Interviewer: The target is peptide deformylase from Armatimonadota: MAKTAAKLTELIREGDPIVKYEGEGERILRENSKPVAQFTEDIAELVSRMETIMRDANGVGLAAPQLGILKRIFVYDAGDGFHAIINPKILQRKGEQLGVEGCLSIPGLYGDVLRANEVVVKGMDQYGNPVRLREEGLGARVIQHEFDHLEGILFIDRADPDSLRWGRGEEEGDDEDEDEGEPPSTRE

The starting minibinder is: EEEETLEEFNKRIDKRKKRLKKYHKRLNKRMEKMLKKLEEENKKSGGKDPEVKRKIRMLKLIMKDFEKLYKEQMERYKERQEEYAEKMERLAQ

Here is the predicted structure of the unmutated complex.
């Protein structure tokens, strides 16, 4: 009975588990994720698997949609320890920071993205316990980046177009000083 | 009373449309430059570098997706202007 439904971890692709922005992955990465309604043991198992995948890929964050699982779950470790946040809500955004972003689902592409410098996020951990975190700098950047994934938003939607490049370092950017324009809003 | 006039609303929306057009133009220009470099590299390798081919496919898909997003957002701005005009027409009756 309890095992007639697929476990969430069984939905993870074999081989390379990370969905790429190509083929069906383009559609998957653009969908909104749904809240977790029940905190079964599958959730904690998924979070454990996400940590392993994130670390094996040398990532600082990972969202469940990047594994093809359209649930509002992300994990991150910005240097102060591993965190999982389920059904997240960003309560506050303060300040600004400009910094380099890339995405495990868009390998090799990088860009400069403006984010709030500080955020307060709330949600649940993988056991259903409430969590509330305040992050600055890299942590705030990662939370905003991963939260966007849950809404089908990719860093390329927000990046300075002239900063897009192959590789993490700054390369020959366009030096034209133009009005920045406005990035597209969320798809819906 | 404190609502925007139709003219004020349209001016604000037209400004947003203009900014979006500029952003879209810059994005296309950048991605076309990146794509041109990759296509030259692919030609030199005789189509034998699978990583170059992957990057080309990825850029083309991104450009297509952004064209769709641009069109959708422009249509949404048009819809908002039409909805507001209809609202203001009713308030005048």
């Amino acid at each position: 009975m309890a095992k007639t439904a697929a476990k969430l971890t069984e939905l993870i692709r074999e081989g390379d588990p990370i969905v790429k922005y190509e083929g069906e992955g383009e559609r998957i990465l653009r969908e909104n994720s749904k809240p977790v309604a029940q905190f079964t043991e599958d959730i904690a198992e998924l979070v454990s698997r996400m940590e392993t995948i994130m670390r094996d890929a040398n990532g600082v964050g990972l969202a469940a949609p990047q594994l093809g699982i359209l649930k509002r779950i992300f994990v991150y470790d910005a240097g102060d320890g591993f965190h999982a946040i389920i059904n997240p809500k960003i309560l506050q955004r303060k300040g600004e920071q400009l910094g380099v972003e890339g995405c495990l689902s868009i390998p090799g592409l990088y860009g400069d993205v403006l984010r709030a410098n500080e955020v307060v996020v709330k949600g649940m951990d993988q056991y259903g316990n409430p969590v509330r975190l305040r992050e600055e700098g890299l942590g705030a950047r990662v939370i905003q980046h991963e939260f966007d994934h849950l809404e089908g938003i990719l860093f390329i939607d927000r990046a300075d177009p002239d900063s897009l490049r192959w590789g993490r370092g700054e390369e020959e950017g366009d030096d034209e000083d133009e009005d920045e324009g406005e990035p597209p809003s969320t798809r819906e | 009373e404190e609502e925007e006039t139709l003219e004020e609303f349209n001016k604000r929306i037209d400004k947003r449309k203009k900014r979006l057009k500029k952003y879209h133009k810059r994005l296309n220009k950048r991605m076309e430059k990146m794509l041109k470099k990759l296509e030259e590299e692919n030609k030199k390798s005789g189509g034998k570098d699978p990583e170059v081919k992957r990057k080309i496919r990825m850029l083309k898909l991104i450009m297509k997706d952004f064209e769709k997003l641009y069109k959708e957002q422009m249509e949404r701005y048009k819809e908002r202007q039409e909805e507001y005009a209809e609202k203001m027409e009713r308030l005048a009756q």

Designer: Nothing here is measured in a lab: the structures are predicted, and each effect is judged from them by computation.

Interviewer: The first mutant has phenylalanine in place of the binder's Leu38, in helix 1, and leucine in place of Lys55, in helix 2. Both original residues lie against target Trp166. What happens?

Designer: It underperforms badly in silico, with no reliable binding pose. Phenylalanine's bulk or the lost charge may disturb the fit around Trp166.

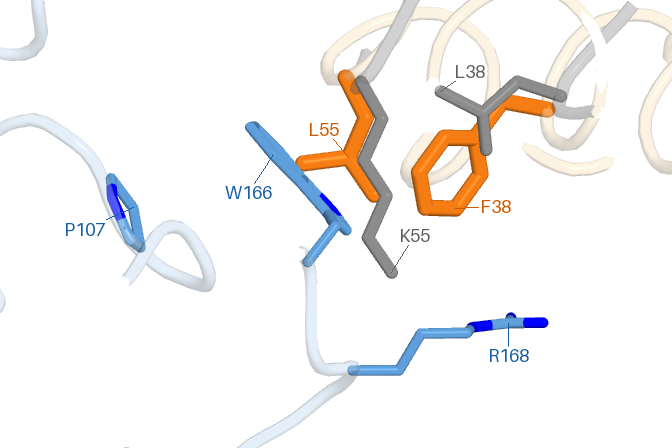
Phe38 and Leu55 near target Pro107, Trp166 and Arg168, with old side chains gray, new ones orange and target residues blue. Only one of the repeated predictions is pictured each time, with dashes for its possible hydrogen bonds; only those that persist from model to model count as bonds in the text.

Interviewer: What about tyrosine in place of Leu20, tryptophan in place of Tyr23 and arginine in place of Lys29, all in helix 1? On the target, Leu20 touches Pro184, Tyr23 meets Ala159, Pro161 and residues 181–184, and Lys29 pairs with Glu176.

Designer: This outperforms the starting design in silico and becomes the baseline. Trp23 rests on target Pro161, while Tyr20 and Arg29 hold no consistent partner. Aromatic rings suit proline, but these sparser contacts don't explain the gain.

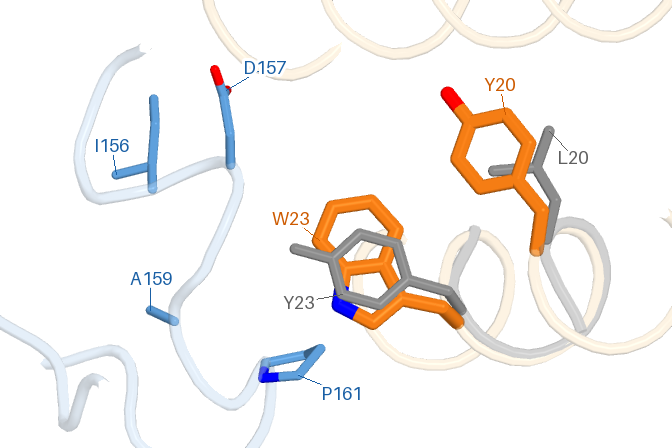
Trp23 and Tyr20, overlaid with the old residues, near target Ile156, Asp157, Ala159 and Pro161.

Interviewer: And lysine in place of Arg16, in helix 1, with methionine in place of Arg80, in helix 2? Neither arginine consistently reaches the target.

Designer: The prediction is about level, so the baseline stays. The replacements make no lasting contact either.

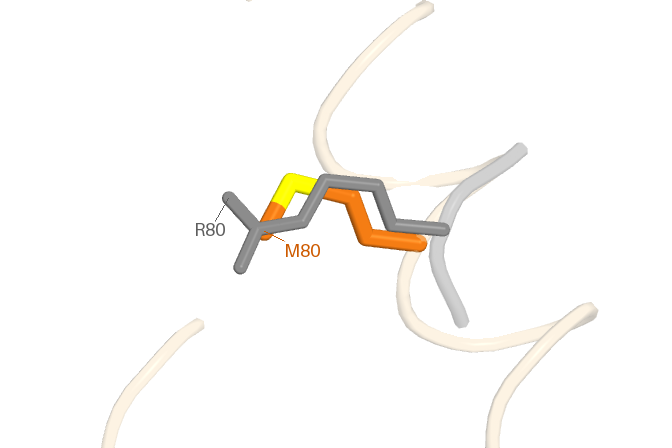
Met80, with no target residue close enough to draw.

Interviewer: In helix 2, take glutamine in place of Arg54, phenylalanine in place of Met58 and tyrosine in place of Leu69. On the target, Arg54 hydrogen-bonds to Pro107's backbone, Met58 touches Ile106 and Trp166, and Leu69 grazes Arg30.

Designer: In silico, it underperforms by a wide margin. Gln54 loses the hydrogen bond, Phe58 shifts to target Glu22 and Pro107, and Tyr69 only brushes the surface. Binder Ile62 also leaves target Ile156. A rigid ring may fit poorly where flexible methionine sits, though the mutations aren't separated.

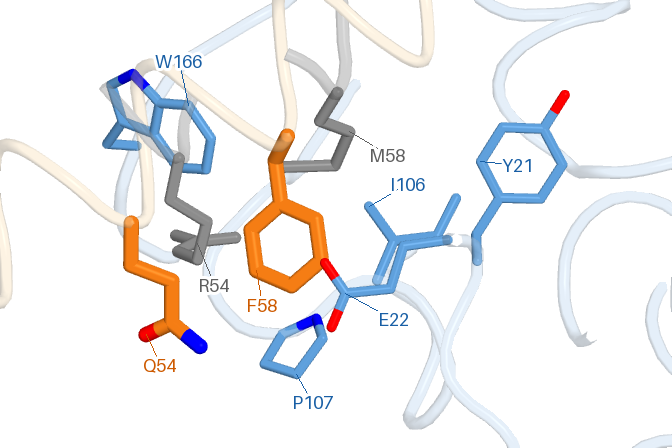
Phe58 and Gln54 near target Tyr21, Glu22, Ile106, Pro107 and Trp166.

Interviewer: How about tyrosine in place of Arg26, in helix 1, and proline in place of Lys55? Arg26 forms salt bridges with target Asp160 and Asp162, and Lys55 touches target Trp166.

Designer: The mutant heavily underperforms in silico, and its placement is uncertain. Tyrosine cannot balance those acids, and proline tends to break helices, so either could be responsible.

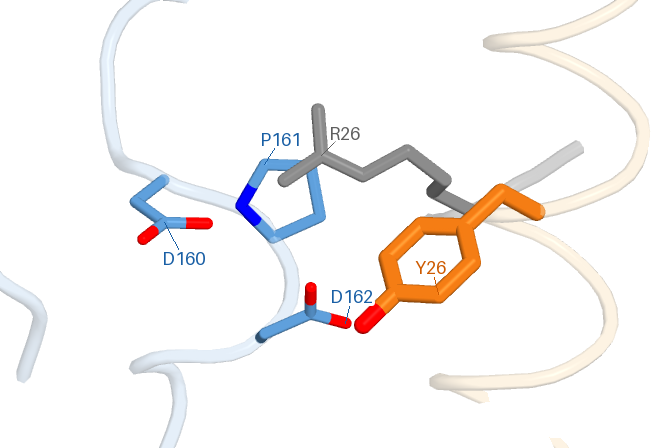
Tyr26 overlaid on the baseline pose, near target Asp160, Pro161 and Asp162.

Interviewer: Suppose we have leucine in place of Arg26, tryptophan in place of Met58 and arginine in place of Leu61, in helix 2. The originals meet the target's aspartate pair, Ile106 and Trp166, and Glu22, respectively.

Designer: It underperforms severely in silico, without a dependable pose. Leucine gives up the salt bridges, and the two larger side chains may crowd the interface.

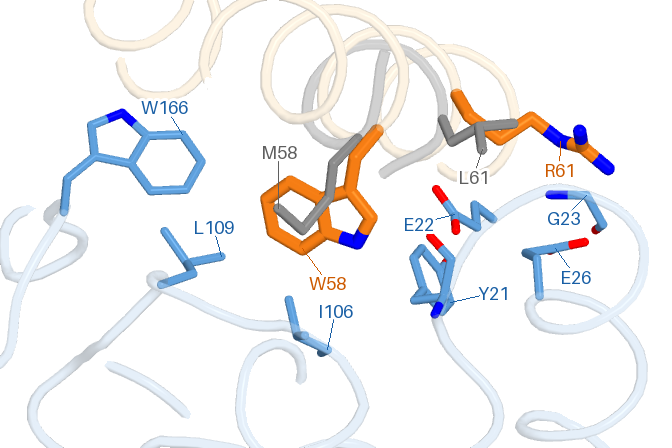
Trp58 and Arg61 overlaid on the baseline pose, near target Tyr21, Glu22, Ile106 and Trp166.

Interviewer: What of leucine in place of Lys55, glutamine in place of Leu61 and valine in place of Leu69? The originals touch target Trp166, Glu22 and, lightly, Arg30.

Designer: That underperforms sharply in silico. Leu55 keeps Trp166, Gln61 meets target Tyr21 and Glu26, and Val69 loses touch. Binder Glu41 gains a salt bridge to target Arg168, but binder Arg54 loses its hydrogen bond. Helix 2 may be sitting less favorably.

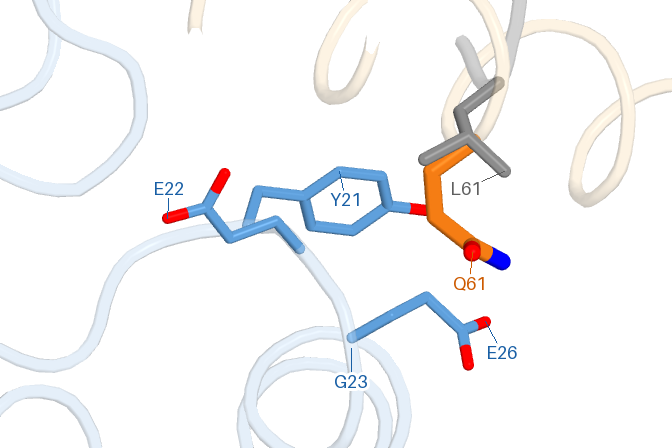
Gln61 near target Tyr21, Glu22, Gly23 and Glu26.

Interviewer: Consider lysine in place of Arg16, lysine in place of Leu27, in helix 1, and aspartate in place of Gln73, in helix 2. Only Leu27 has a regular partner, target Pro161.

Designer: It outperforms the baseline in silico, and all three carry forward. Lys27 keeps Pro161 and hydrogen-bonds to the backbone of target Ile156 and Asp157. Asp73 meets the target's tail, touching Pro184, hydrogen-bonding to Thr186 and pairing with Arg187. Lys16 only skims the tail, while binder Arg19 gains a salt bridge to target Asp179. The added polar contacts plausibly help, though no mutation is isolated.

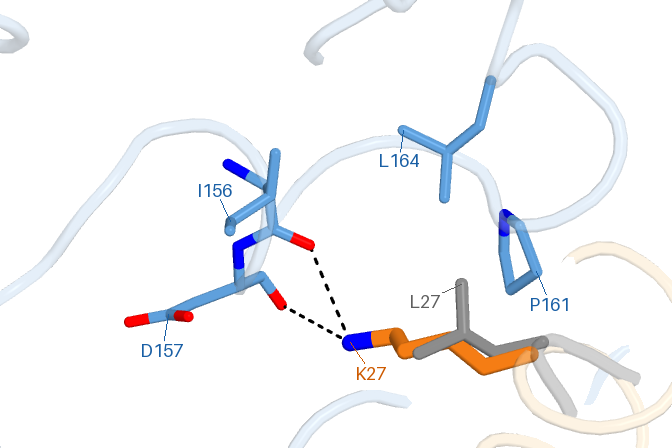
Lys27, overlaid with the old leucine, near target Ile156, Asp157, Pro161 and Leu164.

Interviewer: And valine in place of Met34, in helix 1, with arginine in place of Leu61? Met34 spans target Leu164, Arg165 and Trp166, and Leu61 touches target Glu22 and Glu26.

Designer: It greatly underperforms in silico and yields no trustworthy pose. Valine may be too short for that patch, and nearby acids evidently don't guarantee that arginine helps.

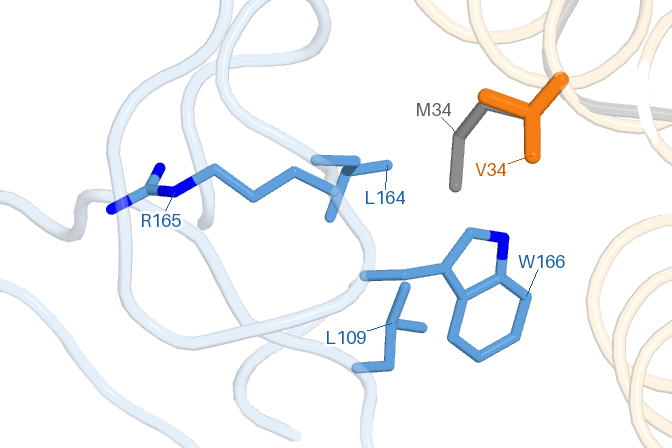
Val34 overlaid on the baseline pose, near target Leu109, Leu164, Arg165 and Trp166.

Interviewer: What about leucine in place of Met58 and methionine in place of Arg80? Met58 contacts target Ile106 and Trp166, while Arg80 now grazes target Ser185 and Thr186.

Designer: The pair outperforms in silico, giving a new baseline. Leu58 keeps both partners and adds target Tyr21, which binder Leu61 now reaches too. Met80 hardly touches the target and made no evident difference earlier, so a snug hydrophobic fit at 58 is the likelier explanation.

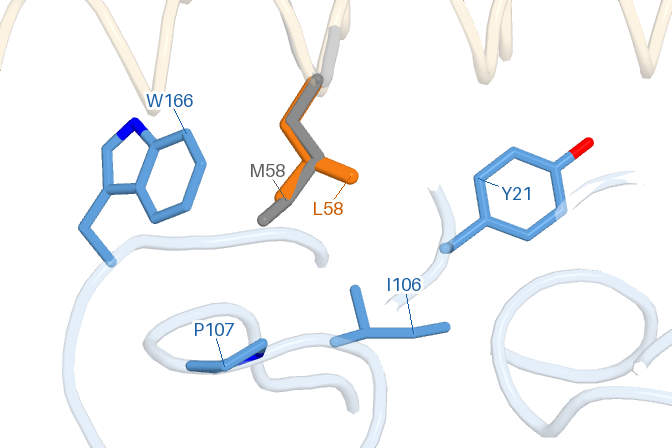
Leu58 near target Tyr21, Ile106, Pro107 and Trp166.

Interviewer: Take tryptophan in place of Arg19, in helix 1, valine in place of Met34 and serine in place of Asp65, in helix 2. On the target, Arg19 pairs with Asp179 and Glu182, Met34 covers residues 164–166, and Asp65 bonds with Tyr21 and Arg30.

Designer: In silico it underperforms drastically, and no convincing pose emerges. Removing charge partners on both helices while shortening a hydrophobic contact is probably too much.

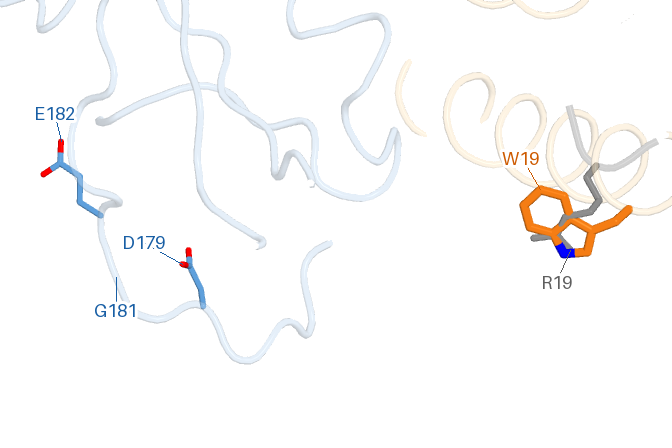
Trp19 near target Asp179, Gly181 and Glu182.

Interviewer: How about leucine in place of Met31 and arginine in place of Lys33, both in helix 1, plus arginine in place of Lys55? The originals brush target Leu164, pair with Asp174 and touch Trp166, respectively.

Designer: It roughly ties in silico and isn't kept. All three contacts persist, as one might expect from such similar chemistry.

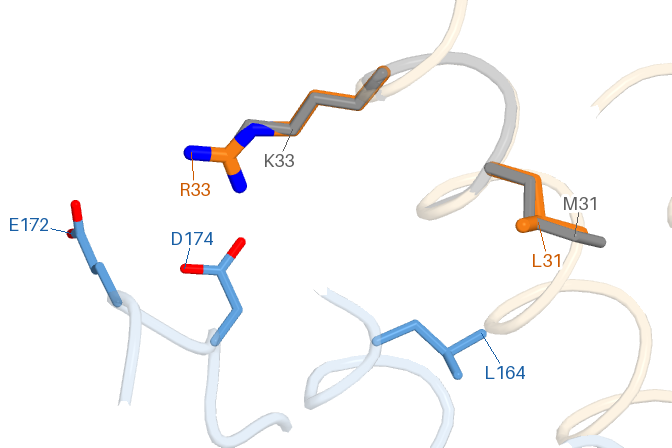
Arg33 and Leu31 near target Leu164, Glu172 and Asp174.

Interviewer: In helix 2, what of tyrosine in place of Lys55, proline in place of Leu59 and tyrosine in place of Phe66? The first two originals flank target Trp166, and Phe66 touches target Ile156.

Designer: This mutant underperforms by a long way in silico. Tyr55 adds target Pro107 and Tyr66 hydrogen-bonds to Ile156's backbone, but Pro59 loses Trp166, and binder Arg54 loses its hydrogen bond. Proline distorting the helix is a plausible, unproven cause.

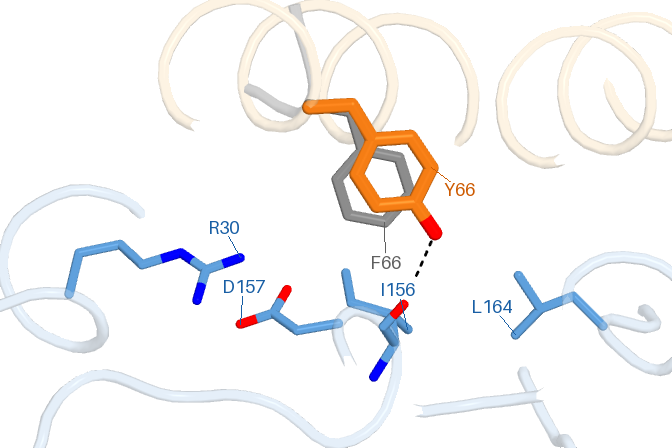
Tyr66 near target Arg30, Ile156, Asp157 and Leu164.

Interviewer: And lysine in place of Glu32, in helix 1, with arginine in place of Lys55? Glu32 has no regular partner, and Lys55 rests on target Trp166.

Designer: The prediction hardly moves, and the baseline stands. Lys32 stays unengaged and Arg55 keeps Trp166, suggesting either long, positive side chain suits that ring.

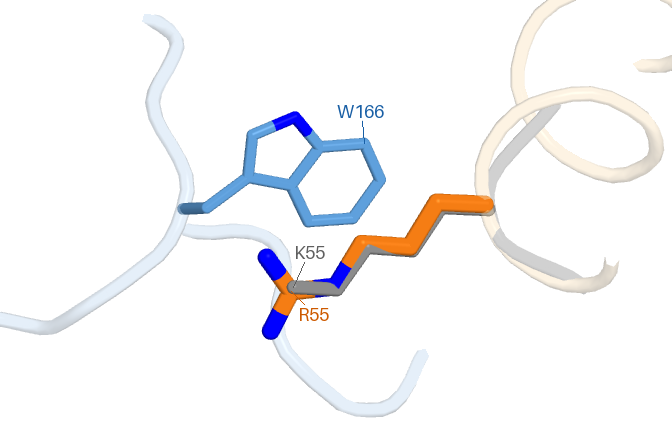
Arg55 beside target Trp166.

Interviewer: What about leucine in place of Met31 and valine in place of Leu69? Met31 skims target Leu164, and Leu69 skims target Arg30, Asp157 and Arg187.

Designer: It underperforms in silico. Leu31 keeps its light contact, while Val69 has no consistent partner. Since Leu31 was tolerated earlier, suspicion falls on valine, which is shorter and less suited to helices.

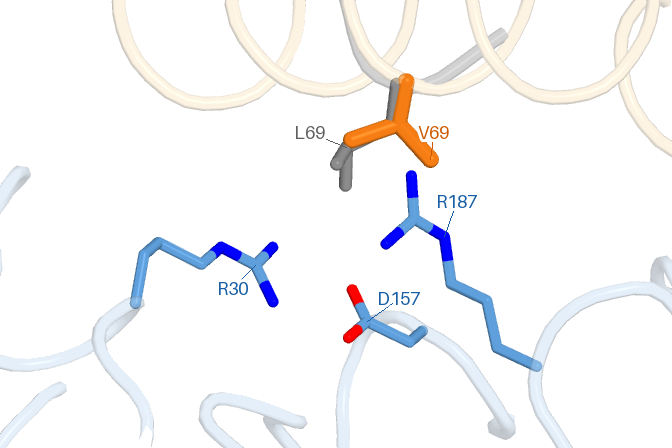
Val69 near target Arg30, Asp157 and Arg187.

Interviewer: And arginine in place of Lys55, on target Trp166, with isoleucine in place of Lys78, a helix 2 residue without a regular partner?

Designer: It comes out about even in silico, leaving the baseline unchanged. Arg55 again touches Trp166, and Ile78 makes no lasting contact.

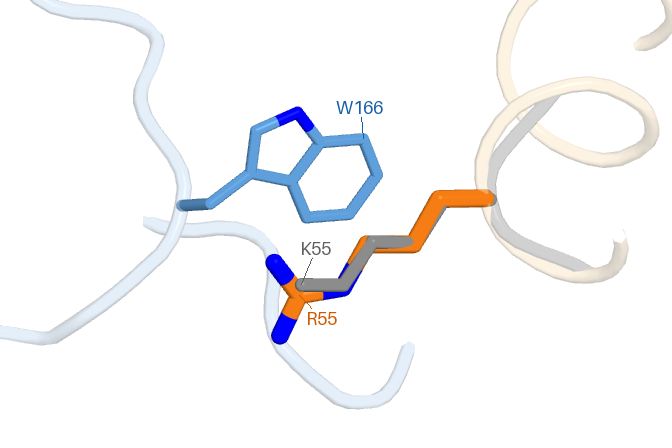
Arg55 next to target Trp166.

Interviewer: Which design is best overall?

Designer: The one carrying Lys16, Tyr20, Trp23, Lys27, Arg29, Leu58, Asp73 and Met80. It far outperforms the start in silico, with a confidently predicted interface: EEEETLEEFNKRIDKKKKRYKKWHKRKNRRMEKMLKKLEEENKKSGGKDPEVKRKIRLLKLIMKDFEKLYKEDMERYKEMQEEYAEKMERLAQ

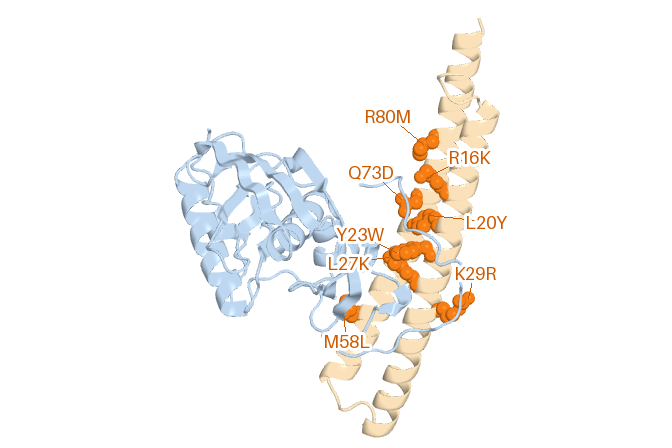
The final complex, with the target pale blue, the binder pale orange and side chains that differ from the start as orange spheres.

Interviewer: What does this target want from a binder?

Designer: Most mutations come in groups, so individual preferences are inferred. Along helix 1, the predictions favor positive side chains at 19, 26 and 33 for the target's aspartates, and lysine at 27 for its backbone. Aromatic rings at 20 and 23 lie against target prolines in the final model.

Target Trp166 is surrounded by binder Met34, Leu38, Leu58, Leu59 and lysine or arginine at 55. Binder Leu61, Ile62 and Phe66 extend the packing toward target Tyr21 and Ile156. Binder Arg30 and Arg54 hydrogen-bond to the target's backbone, while Asp65 and Asp73 pair with target Arg30 and Arg187.

The predictions argue against prolines within helix 2, aromatic bulk at 58, polar replacements at 61, valine at 34 or 69, and giving up the charge at 26.